# Substitutions in a minibinder against a sigma-70 region 2 domain

The binder covers a largely helical surface of an RNA polymerase sigma-70 region 2 domain-containing protein from Sinomicrobium, where aromatic and aliphatic side chains lie among charged ones. All structures and outcomes here come from computation, and none has been confirmed by experiment.

Target: MENPEEQTVTVNTLQSLKEGDLYAREIVCRQYETRVRLYIFSLVKSKRITDEIVREICTKVWEQRKDIRPESFDSYVLALCKDITYRKLVQIFREPTSREQLWKDIIALRR

Starting binder: RRRRDDDDDDEARSAAAEAFLRVLVRQFVRENEDLARRARRIASSSGGSLEEQIERLRRKFDEGRIDPEEFVTLIIAFILLRRERR

Computed backbone of the complex, before any changes:
Amino acid sequence: MENPEEQTVTVNTLQSLKEGDLYAREIVCRQYETRVRLYIFSLVKSKRITDEIVREICTKVWEQRKDIRPESFDSYVLALCKDITYRKLVQIFREPTSREQLWKDIIALRR
Amino acid sequence: RRRRDDDDDDEARSAAAEAFLRVLVRQFVRENEDLARRARRIASSSGGSLEEQIERLRRKFDEGRIDPEEFVTLIIAFILLRRERR
């Protein structure tokens, strides 16, 4: 059992991620998932779509891992979250079937 | 330094998520002043609830008056502005 401090994203964790460590990938994705999930839920309140966007964010972080700068990683994740969420929503609204499903979820936020 | 950090860790994680969201909202407003102005103009013209304004925006989208990119940007703006603490 590792202690909670090793489960937290640190400069060492980000360095390991840059080097392709899959354990570091899991730590980083789990740490940021809660944060990005809150933003995404505030927009759509759909578990299915949120899960898709969270996975895409994690995939992008992995793909771009060699460019990680620890001192600006929070800002980088912020930018990814905004861009990926926006592009996913645009994709959904371009497709008639997909947009009706999302629209029902958006309207249902009302209770 | 007691190990009662589990509750503190959960509280810190929740606070970090709220701080993260707050930064996103501030950046969105700063980066999209024209869009925020458009969203407020739409809200003023309808005079109704945010939900009514969102439905009005959807009608414009259906009529082809707004493309998907602009529609999504406006929907994000309405939702985020609604979440702003009074």
């Amino acid at each position: 059992m590792e202690n909670p401090e090793e489960q937290t994203v640190t400069v060492n964790t980000l360095q390991s991620l840059k080097e392709g460590d899959l354990y570091a990938r899991e730590i980083v994705c789990r740490q940021y998932e809660t944060r990005v999930r809150l933003y995404i839920f505030s927009l759509v309140k759909s578990k299915r779509i949120t899960d898709e966007i969270v996975r895409e964010i994690c995939t992008k972080v992995w793909e771009q891992r060699k460019d990680i700068r620890p001192e600006s990683f929070d800002s980088y994740v912020l930018a990814l979250c905004k861009d990926i969420t926006y592009r996913k929503l645009v994709q959904i609204f371009r497709e008639p079937t997909s947009r009706e499903q999302l629209w029902k979820d958006i309207i249902a936020l009302r209770r | 330094r007691r190990r009662r950090d589990d509750d503190d860790d959960d509280e810190a994680r929740s606070a970090a998520a709220e701080a993260f969201l707050r930064v996103l909202v501030r950046q969105f407003v700063r980066e999209n002043e024209d869009l925020a102005r458009r969203a407020r103009r739409i809200a003023s013209s309808s005079g109704g609830s945010l939900e009514e304004q969102i439905e009005r925006l959807r009608r414009k989208f259906d009529e082809g008056r707004i493309d998907p990119e602009e529609f999504v940007t406006l929907i994000i703006a309405f939702i985020l502005l609604r979440r702003e603490r009074r």

Each step alters the incumbent, the best design so far, and is compared with it. Substitutions are always in the binder.

## Step 1: Ile75Tyr

Is Ile75Tyr expected to improve or worsen binding?

Prediction: It improves binding, and the variant becomes the incumbent. On binder helix 4, isoleucine rests against target Trp103. Tyrosine instead meets target Leu43 and Ile106 and hydrogen-bonds to the Leu43 backbone. A hydrophobic ring with a polar tip probably suits this pairing of nonpolar side chains and available backbone.

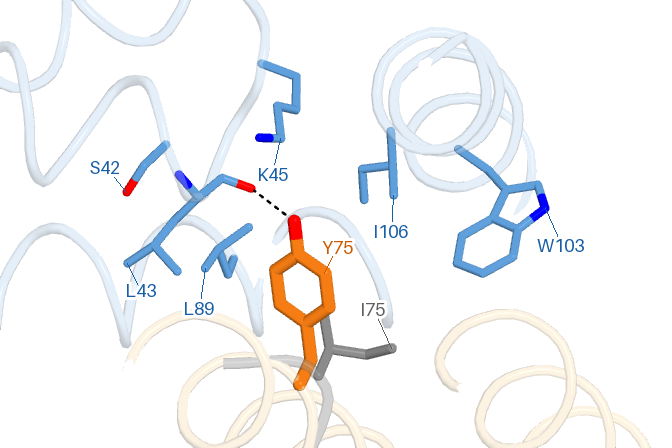
Ile75Tyr near target Leu43, Trp103 and Ile106, with the old side chain gray, the new one orange and target residues blue. Only one of the repeated predictions is pictured each time, with dashes for its possible hydrogen bonds; a bond that most other predictions lack is treated as absent in the text.

## Step 2: Arg58Trp

Does the model favour complex formation after Arg58Trp?

Prediction: Formation is disfavoured. Arginine, on helix 3, lies against target Arg99 and Trp103 and forms a salt bridge with Glu100. Tryptophan touches Phe93 and Arg99, which apparently cannot make up for the lost interactions.

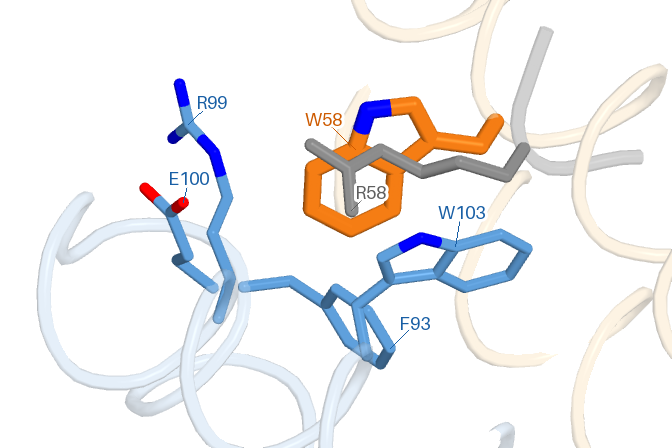
Arg58Trp with target Phe93, Arg99, Glu100 and Trp103.

## Step 3: Glu51Thr

Is this binder improved by Glu51Thr?

Prediction: It appears not; little changes, and the incumbent stays. This helix 3 position trades target Ile107 for Arg110, suggesting that glutamate is dispensable.

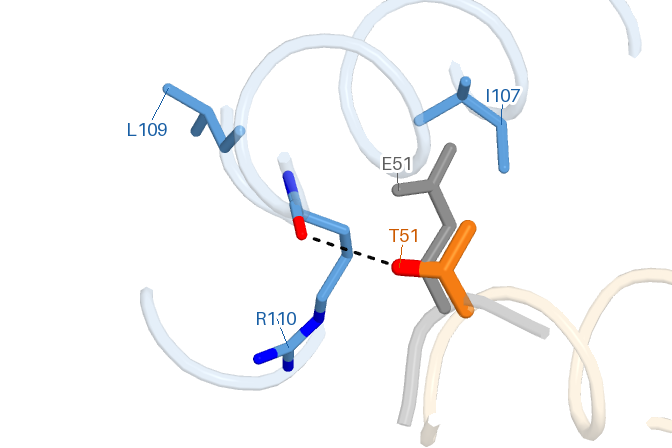
Glu51Thr near target Ile107 and Arg110.

## Step 4: Ala16Ile

Is the Ala16Ile variant modelled as a stronger binder than the incumbent?

Prediction: No, weaker. On helix 1, alanine only grazes target Arg35, while isoleucine presses against it. Hydrocarbon bulk may be a poor partner for that charged residue, and helix 3 also loses touch with target Ile107.

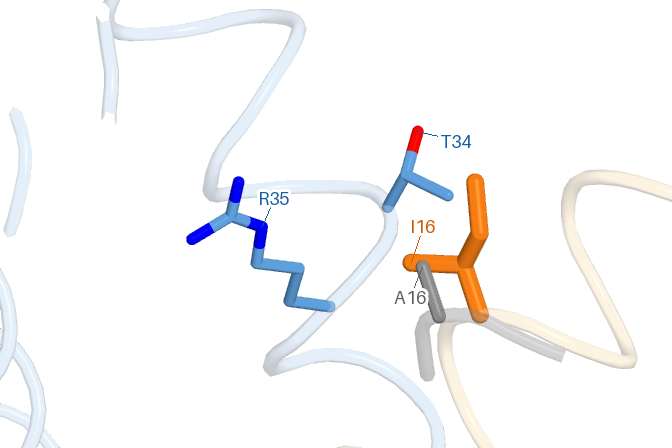
Ala16Ile beside target Thr34 and Arg35.

## Step 5: Ile54Leu+Pro68Leu

In what direction, if any, would Ile54Leu+Pro68Leu move predicted binding?

Prediction: It stays put, so neither is kept. Leu54 retains isoleucine's contact with target Trp103. On helix 4, Leu68 extends proline's reach from target Arg94 to Val90 and Phe93, but binder Glu69 loses its salt bridge to Arg94. These changes may cancel.

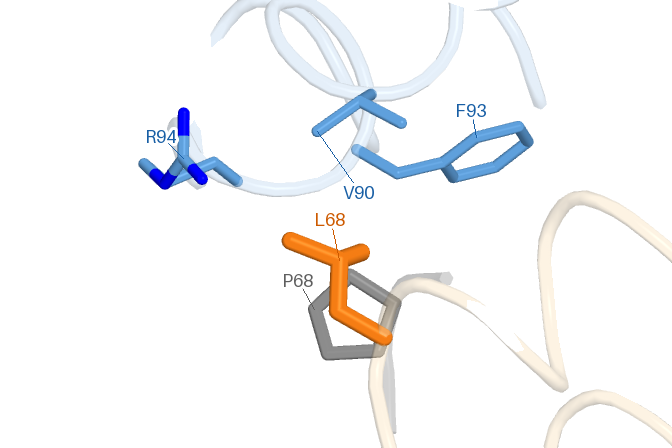
Pro68Leu with target Val90, Phe93 and Arg94.

## Step 6: Ala16Gly+Glu69Gln

Is Ala16Gly+Glu69Gln a predicted asset or a liability?

Prediction: A liability. Glycine makes no lasting target contact and tends to loosen helices. Gln69 keeps target Val90 and gains Tyr86 but lacks the charge for a salt bridge with Arg94. Either substitution could be responsible.

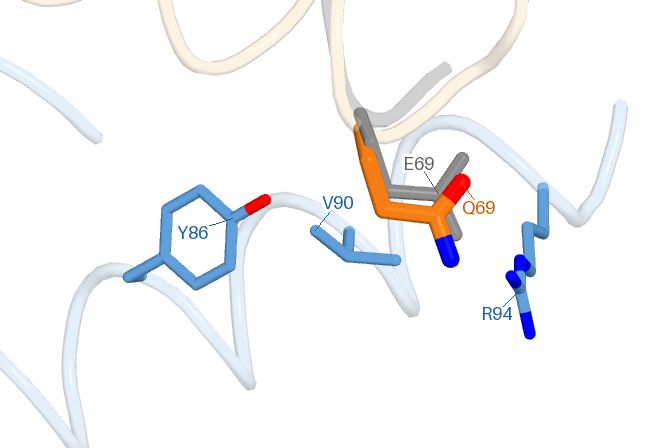
Glu69Gln with target Tyr86, Val90 and Arg94.

## Step 7: Ile54Leu+Ile76Lys

Should Ile54Leu+Ile76Lys improve or worsen modelled binding?

Prediction: It worsens it. Leu54 again meets target Trp103. Ile76 nestles among target Leu43, Tyr86 and Leu89, whereas lysine keeps only Leu43. Charge in this hydrophobic patch is the likelier cause, though it is not tested alone.

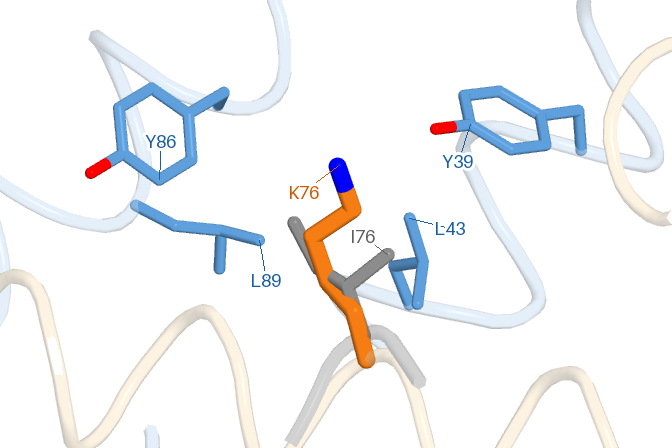
Ile76Lys among target Leu43, Tyr86 and Leu89.

## Step 8: Leu21Met+Leu24Phe

Does Leu21Met+Leu24Phe favour or disfavour the computed complex?

Prediction: Neither, and the incumbent stands. Met21 preserves leucine's contacts with target Leu38 and Tyr39. Phe24 keeps Tyr39, Leu78 and Lys82 and adds Cys81. This stretch of helix 1 seems to tolerate other sizeable hydrophobic residues.

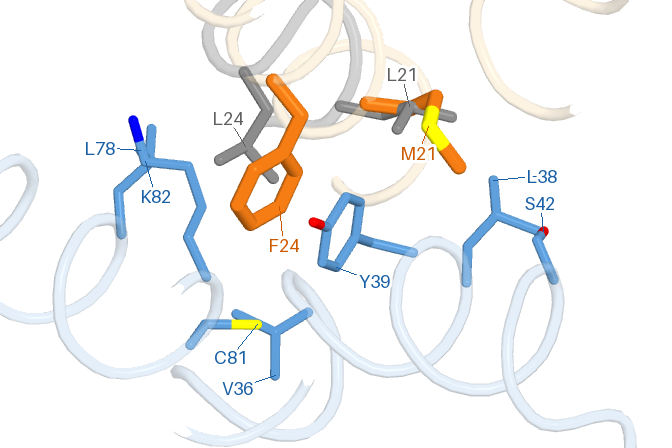
Leu21Met+Leu24Phe near target Leu38, Tyr39, Leu78, Cys81 and Lys82.

## Step 9: Asp9Thr+Leu24Tyr

Does Asp9Thr+Leu24Tyr make a better binder in the model?

Prediction: It appears not; binding worsens. Position 9 stays clear of the target. Tyr24 keeps leucine's partners and hydrogen-bonds to target Tyr39, while binder Leu21 loses target Leu38. The hydroxyl may disturb the local fit, but an effect of Thr9 cannot be excluded.

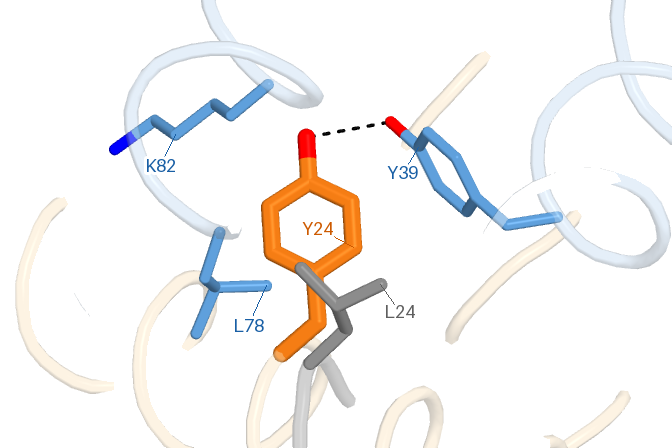
Leu24Tyr with target Tyr39, Leu78 and Lys82.

## Step 10: Arg58Tyr

Is the Arg58Tyr variant expected to bind more strongly than the incumbent?

Prediction: No, it is about equivalent and is not adopted. Tyrosine gives up the salt bridge to target Glu100 but keeps Trp103 and gains Phe93. Binder Asp62 now pairs with target Arg99, which may compensate.

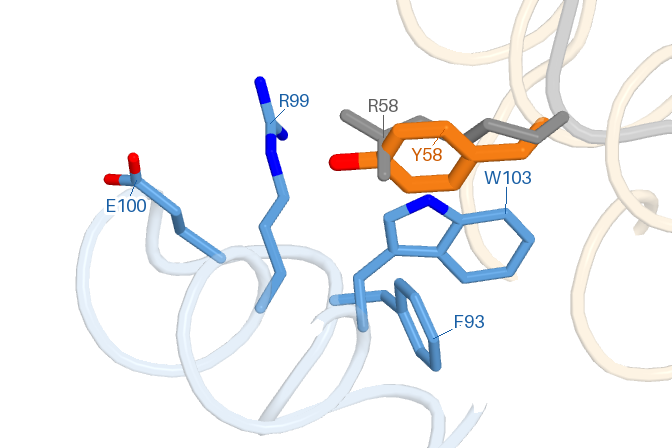
Arg58Tyr with target Phe93, Arg99, Glu100 and Trp103.

## Step 11: Phe20Tyr+Glu51Arg

Which way, if any, does Phe20Tyr+Glu51Arg move computed binding?

Prediction: Upward, and both enter the incumbent. On helix 1, Tyr20 keeps phenylalanine's contacts with target Arg35, Val36 and Leu78, adds Tyr32 and hydrogen-bonds to Asp74. Arg51 touches target Ile107, as glutamate does. The hydrogen bond is a plausible cause, but this step cannot separate the substitutions.

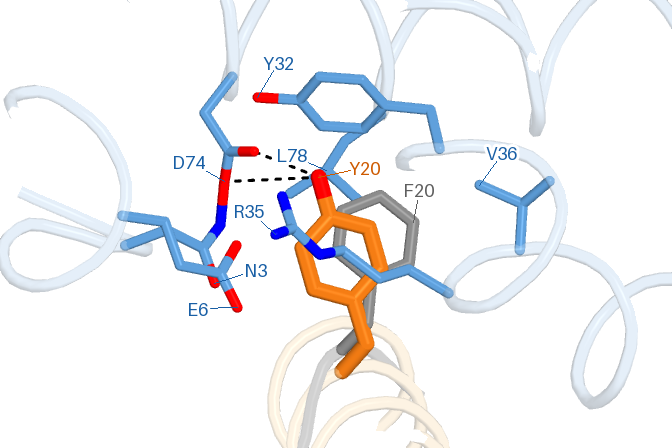
Phe20Tyr near target Tyr32, Arg35, Val36, Asp74 and Leu78.

## Step 12: Asp10Glu

Does Asp10Glu help predicted binding, or is it a liability?

Prediction: Neither; it is neutral and is left behind. The charge is conserved, and neither side chain settles against the target.

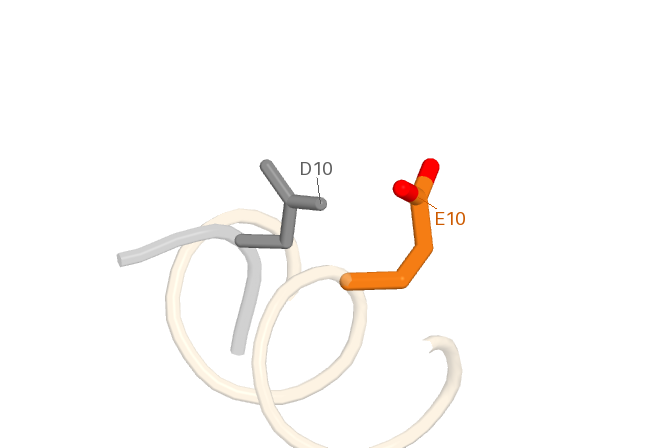
Asp10Glu, with the old binder laid onto the new pose and no target residue near enough to draw.

## Step 13: Pro68Leu

Does Pro68Leu alone improve or worsen predicted binding?

Prediction: It worsens it. Proline now touches target Phe93 and Arg94, and leucine adds Val90. As in step 5, binder Glu69 loses Val90 and its salt bridge to Arg94, so leucine may displace its neighbour. The contacts leave unexplained why the earlier combination is neutral.

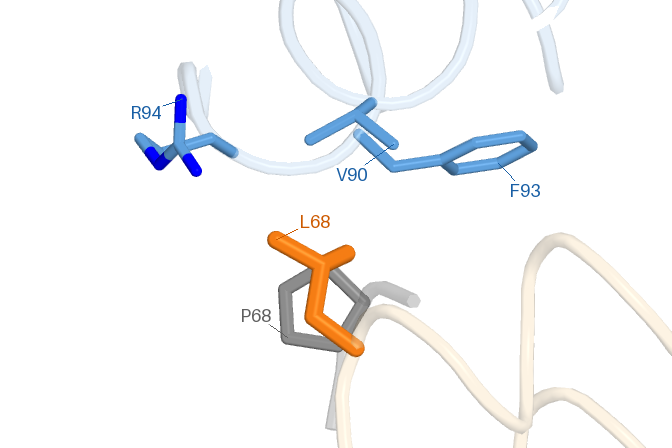
Pro68Leu beside target Val90, Phe93 and Arg94.

## Step 14: Glu18Phe

Is the modelled complex favoured or disfavoured by Glu18Phe?

Prediction: Disfavoured. Both side chains lean from helix 1 onto target Leu38, so the contacts offer no explanation.

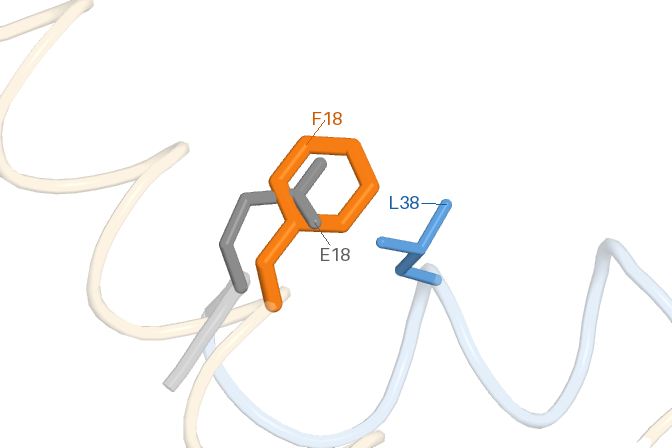
Glu18Phe beside target Leu38.

## Step 15: Phe61Tyr

Is Phe61Tyr expected to improve this binder?

Prediction: It appears not; binding worsens sharply. The helix 3 ring stays against target Arg99 and adds a hydrogen bond to the Phe93 backbone, while binder Arg58 moves away from Arg99. Accommodating the hydroxyl may strain the fit, though the contacts hardly account for so large a drop.

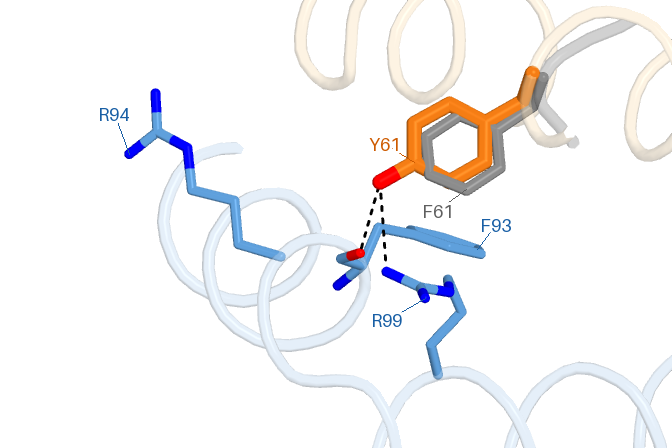
Phe61Tyr with target Phe93, Arg94 and Arg99.

## Step 16: Ala16Glu

Is the Ala16Glu variant computed to bind more strongly than the incumbent?

Prediction: Yes, and it becomes the incumbent. Alanine has no lasting contact, whereas glutamate lies along target Arg35 and forms a salt bridge with it. Binder Tyr20 also gains a hydrogen bond to Arg35. Since isoleucine reaches the same arginine yet fares worse, complementary charge probably matters more than bulk.

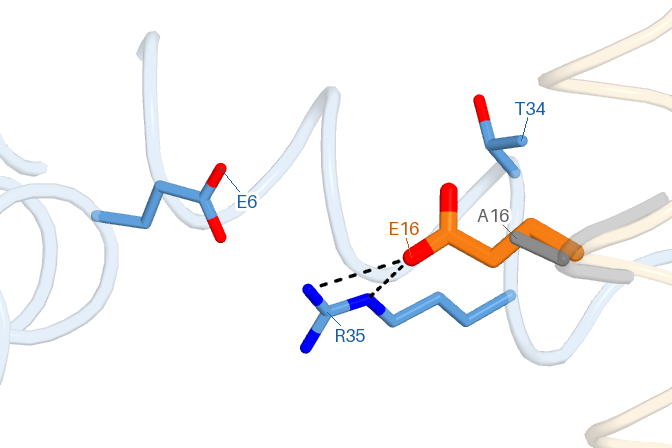
Ala16Glu near target Thr34 and Arg35.

## Step 17: Tyr20Phe

Where would Tyr20Phe take predicted binding?

Prediction: Downward. The ring still meets target Arg35 and Leu78 and regains Val36, but the hydrogen bonds to Arg35 and Asp74 vanish. This isolates the hydroxyl's value in the incumbent and supports a role for Tyr20 in step 11.

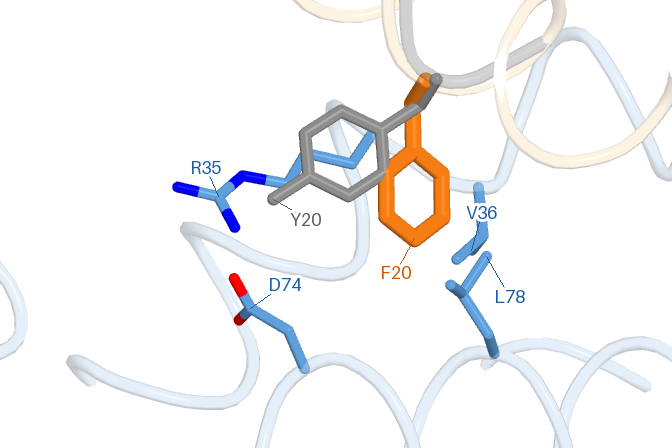
Tyr20Phe with target Arg35, Val36, Asp74 and Leu78.

## Step 18: Leu24Ala+Arg58Trp

Does Leu24Ala+Arg58Trp improve modelled binding, or is it a liability?

Prediction: It is a large liability. Ala24 keeps target Tyr39 and Leu78 but falls short of Lys82. Trp58 exchanges target Glu100 and Trp103 for Phe93 and Arg99. The binder shifts, and its Gln27 loses a hydrogen bond to Lys82. Either substitution could contribute.

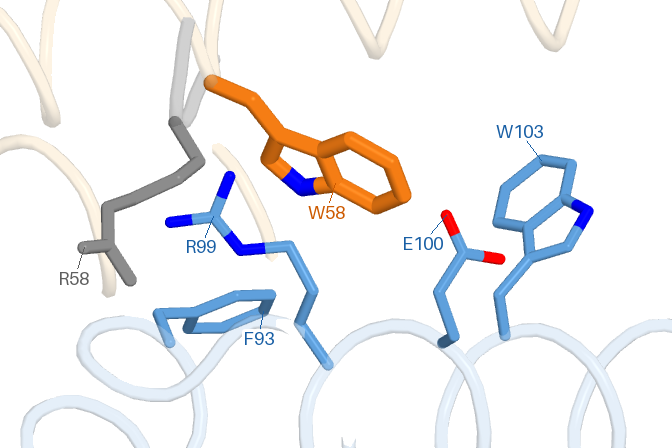
Arg58Trp near target Phe93, Arg99, Glu100 and Trp103, with the old binder laid onto the new pose.

## Step 19: Arg58Trp

Is Arg58Trp alone expected to improve or worsen this incumbent's binding?

Prediction: It worsens it greatly, so the previous drop need not depend on Ala24. Tryptophan touches target Arg99 and Trp103, but the Glu100 salt bridge goes, as do binder Tyr20's distant hydrogen bonds. Tyrosine sheds that bridge without penalty in step 10, so tryptophan's bulk or the lack of a replacement charge pair may matter.

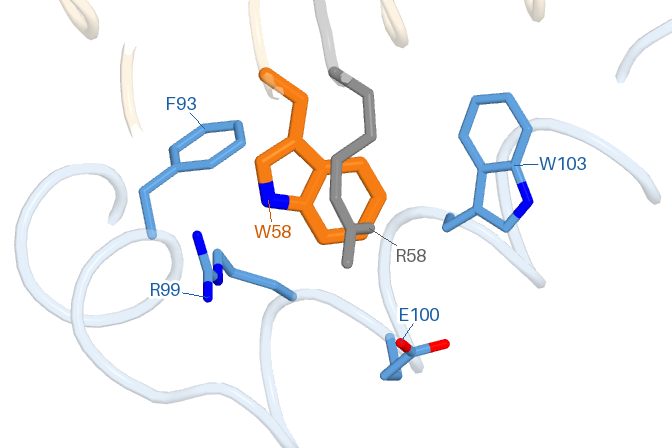
Arg58Trp with target Phe93, Arg99, Glu100 and Trp103.

## What the predictions favour

The best design is the step 16 incumbent, Ala16Glu+Phe20Tyr+Glu51Arg+Ile75Tyr. It is predicted to bind far better than the starting binder, with a confidently modelled interface.

Final binder: RRRRDDDDDDEARSAEAEAYLRVLVRQFVRENEDLARRARRIASSSGGSLREQIERLRRKFDEGRIDPEEFVTLYIAFILLRRERR

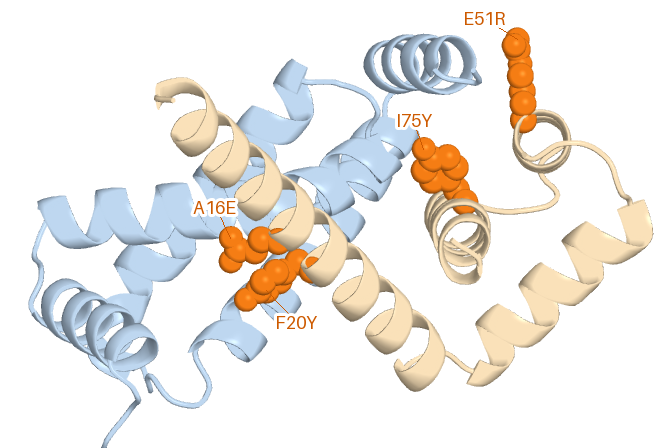
The final complex, with the target pale blue, the binder pale orange and side chains that differ from the start as orange spheres.

On helix 1, the predictions favour an acidic residue at 16 facing target Arg35, and tyrosine at 20 reaching Arg35 and Asp74. Sizeable hydrophobic residues at 21 and 24 cover target Leu38, Tyr39 and Leu78, while binder Gln27 and Glu31 supply polar partners for Lys82.

On helix 3, they favour phenylalanine at 61 against target Arg99, and arginine at 58 between Glu100 and Trp103, with tyrosine tolerated there. Position 51 appears permissive. On helix 4, they favour tyrosine at 75 reaching the target Leu43 backbone, nonpolar residues at 72 and 76 against Tyr86 and Leu89, and Pro68 beside a Glu69 that pairs with target Arg94.

The predictions argue against tryptophan at 58 and tyrosine at 61 most strongly, then isoleucine at 16, phenylalanine at 18 and leucine at 68. Lysine at 76, glycine at 16, glutamine at 69 and alanine or tyrosine at 24 are suspect, but appear only in combinations. An added hydrogen bond or hydrophobic contact is no guarantee of a predicted gain, and is best judged alongside what happens to its neighbours.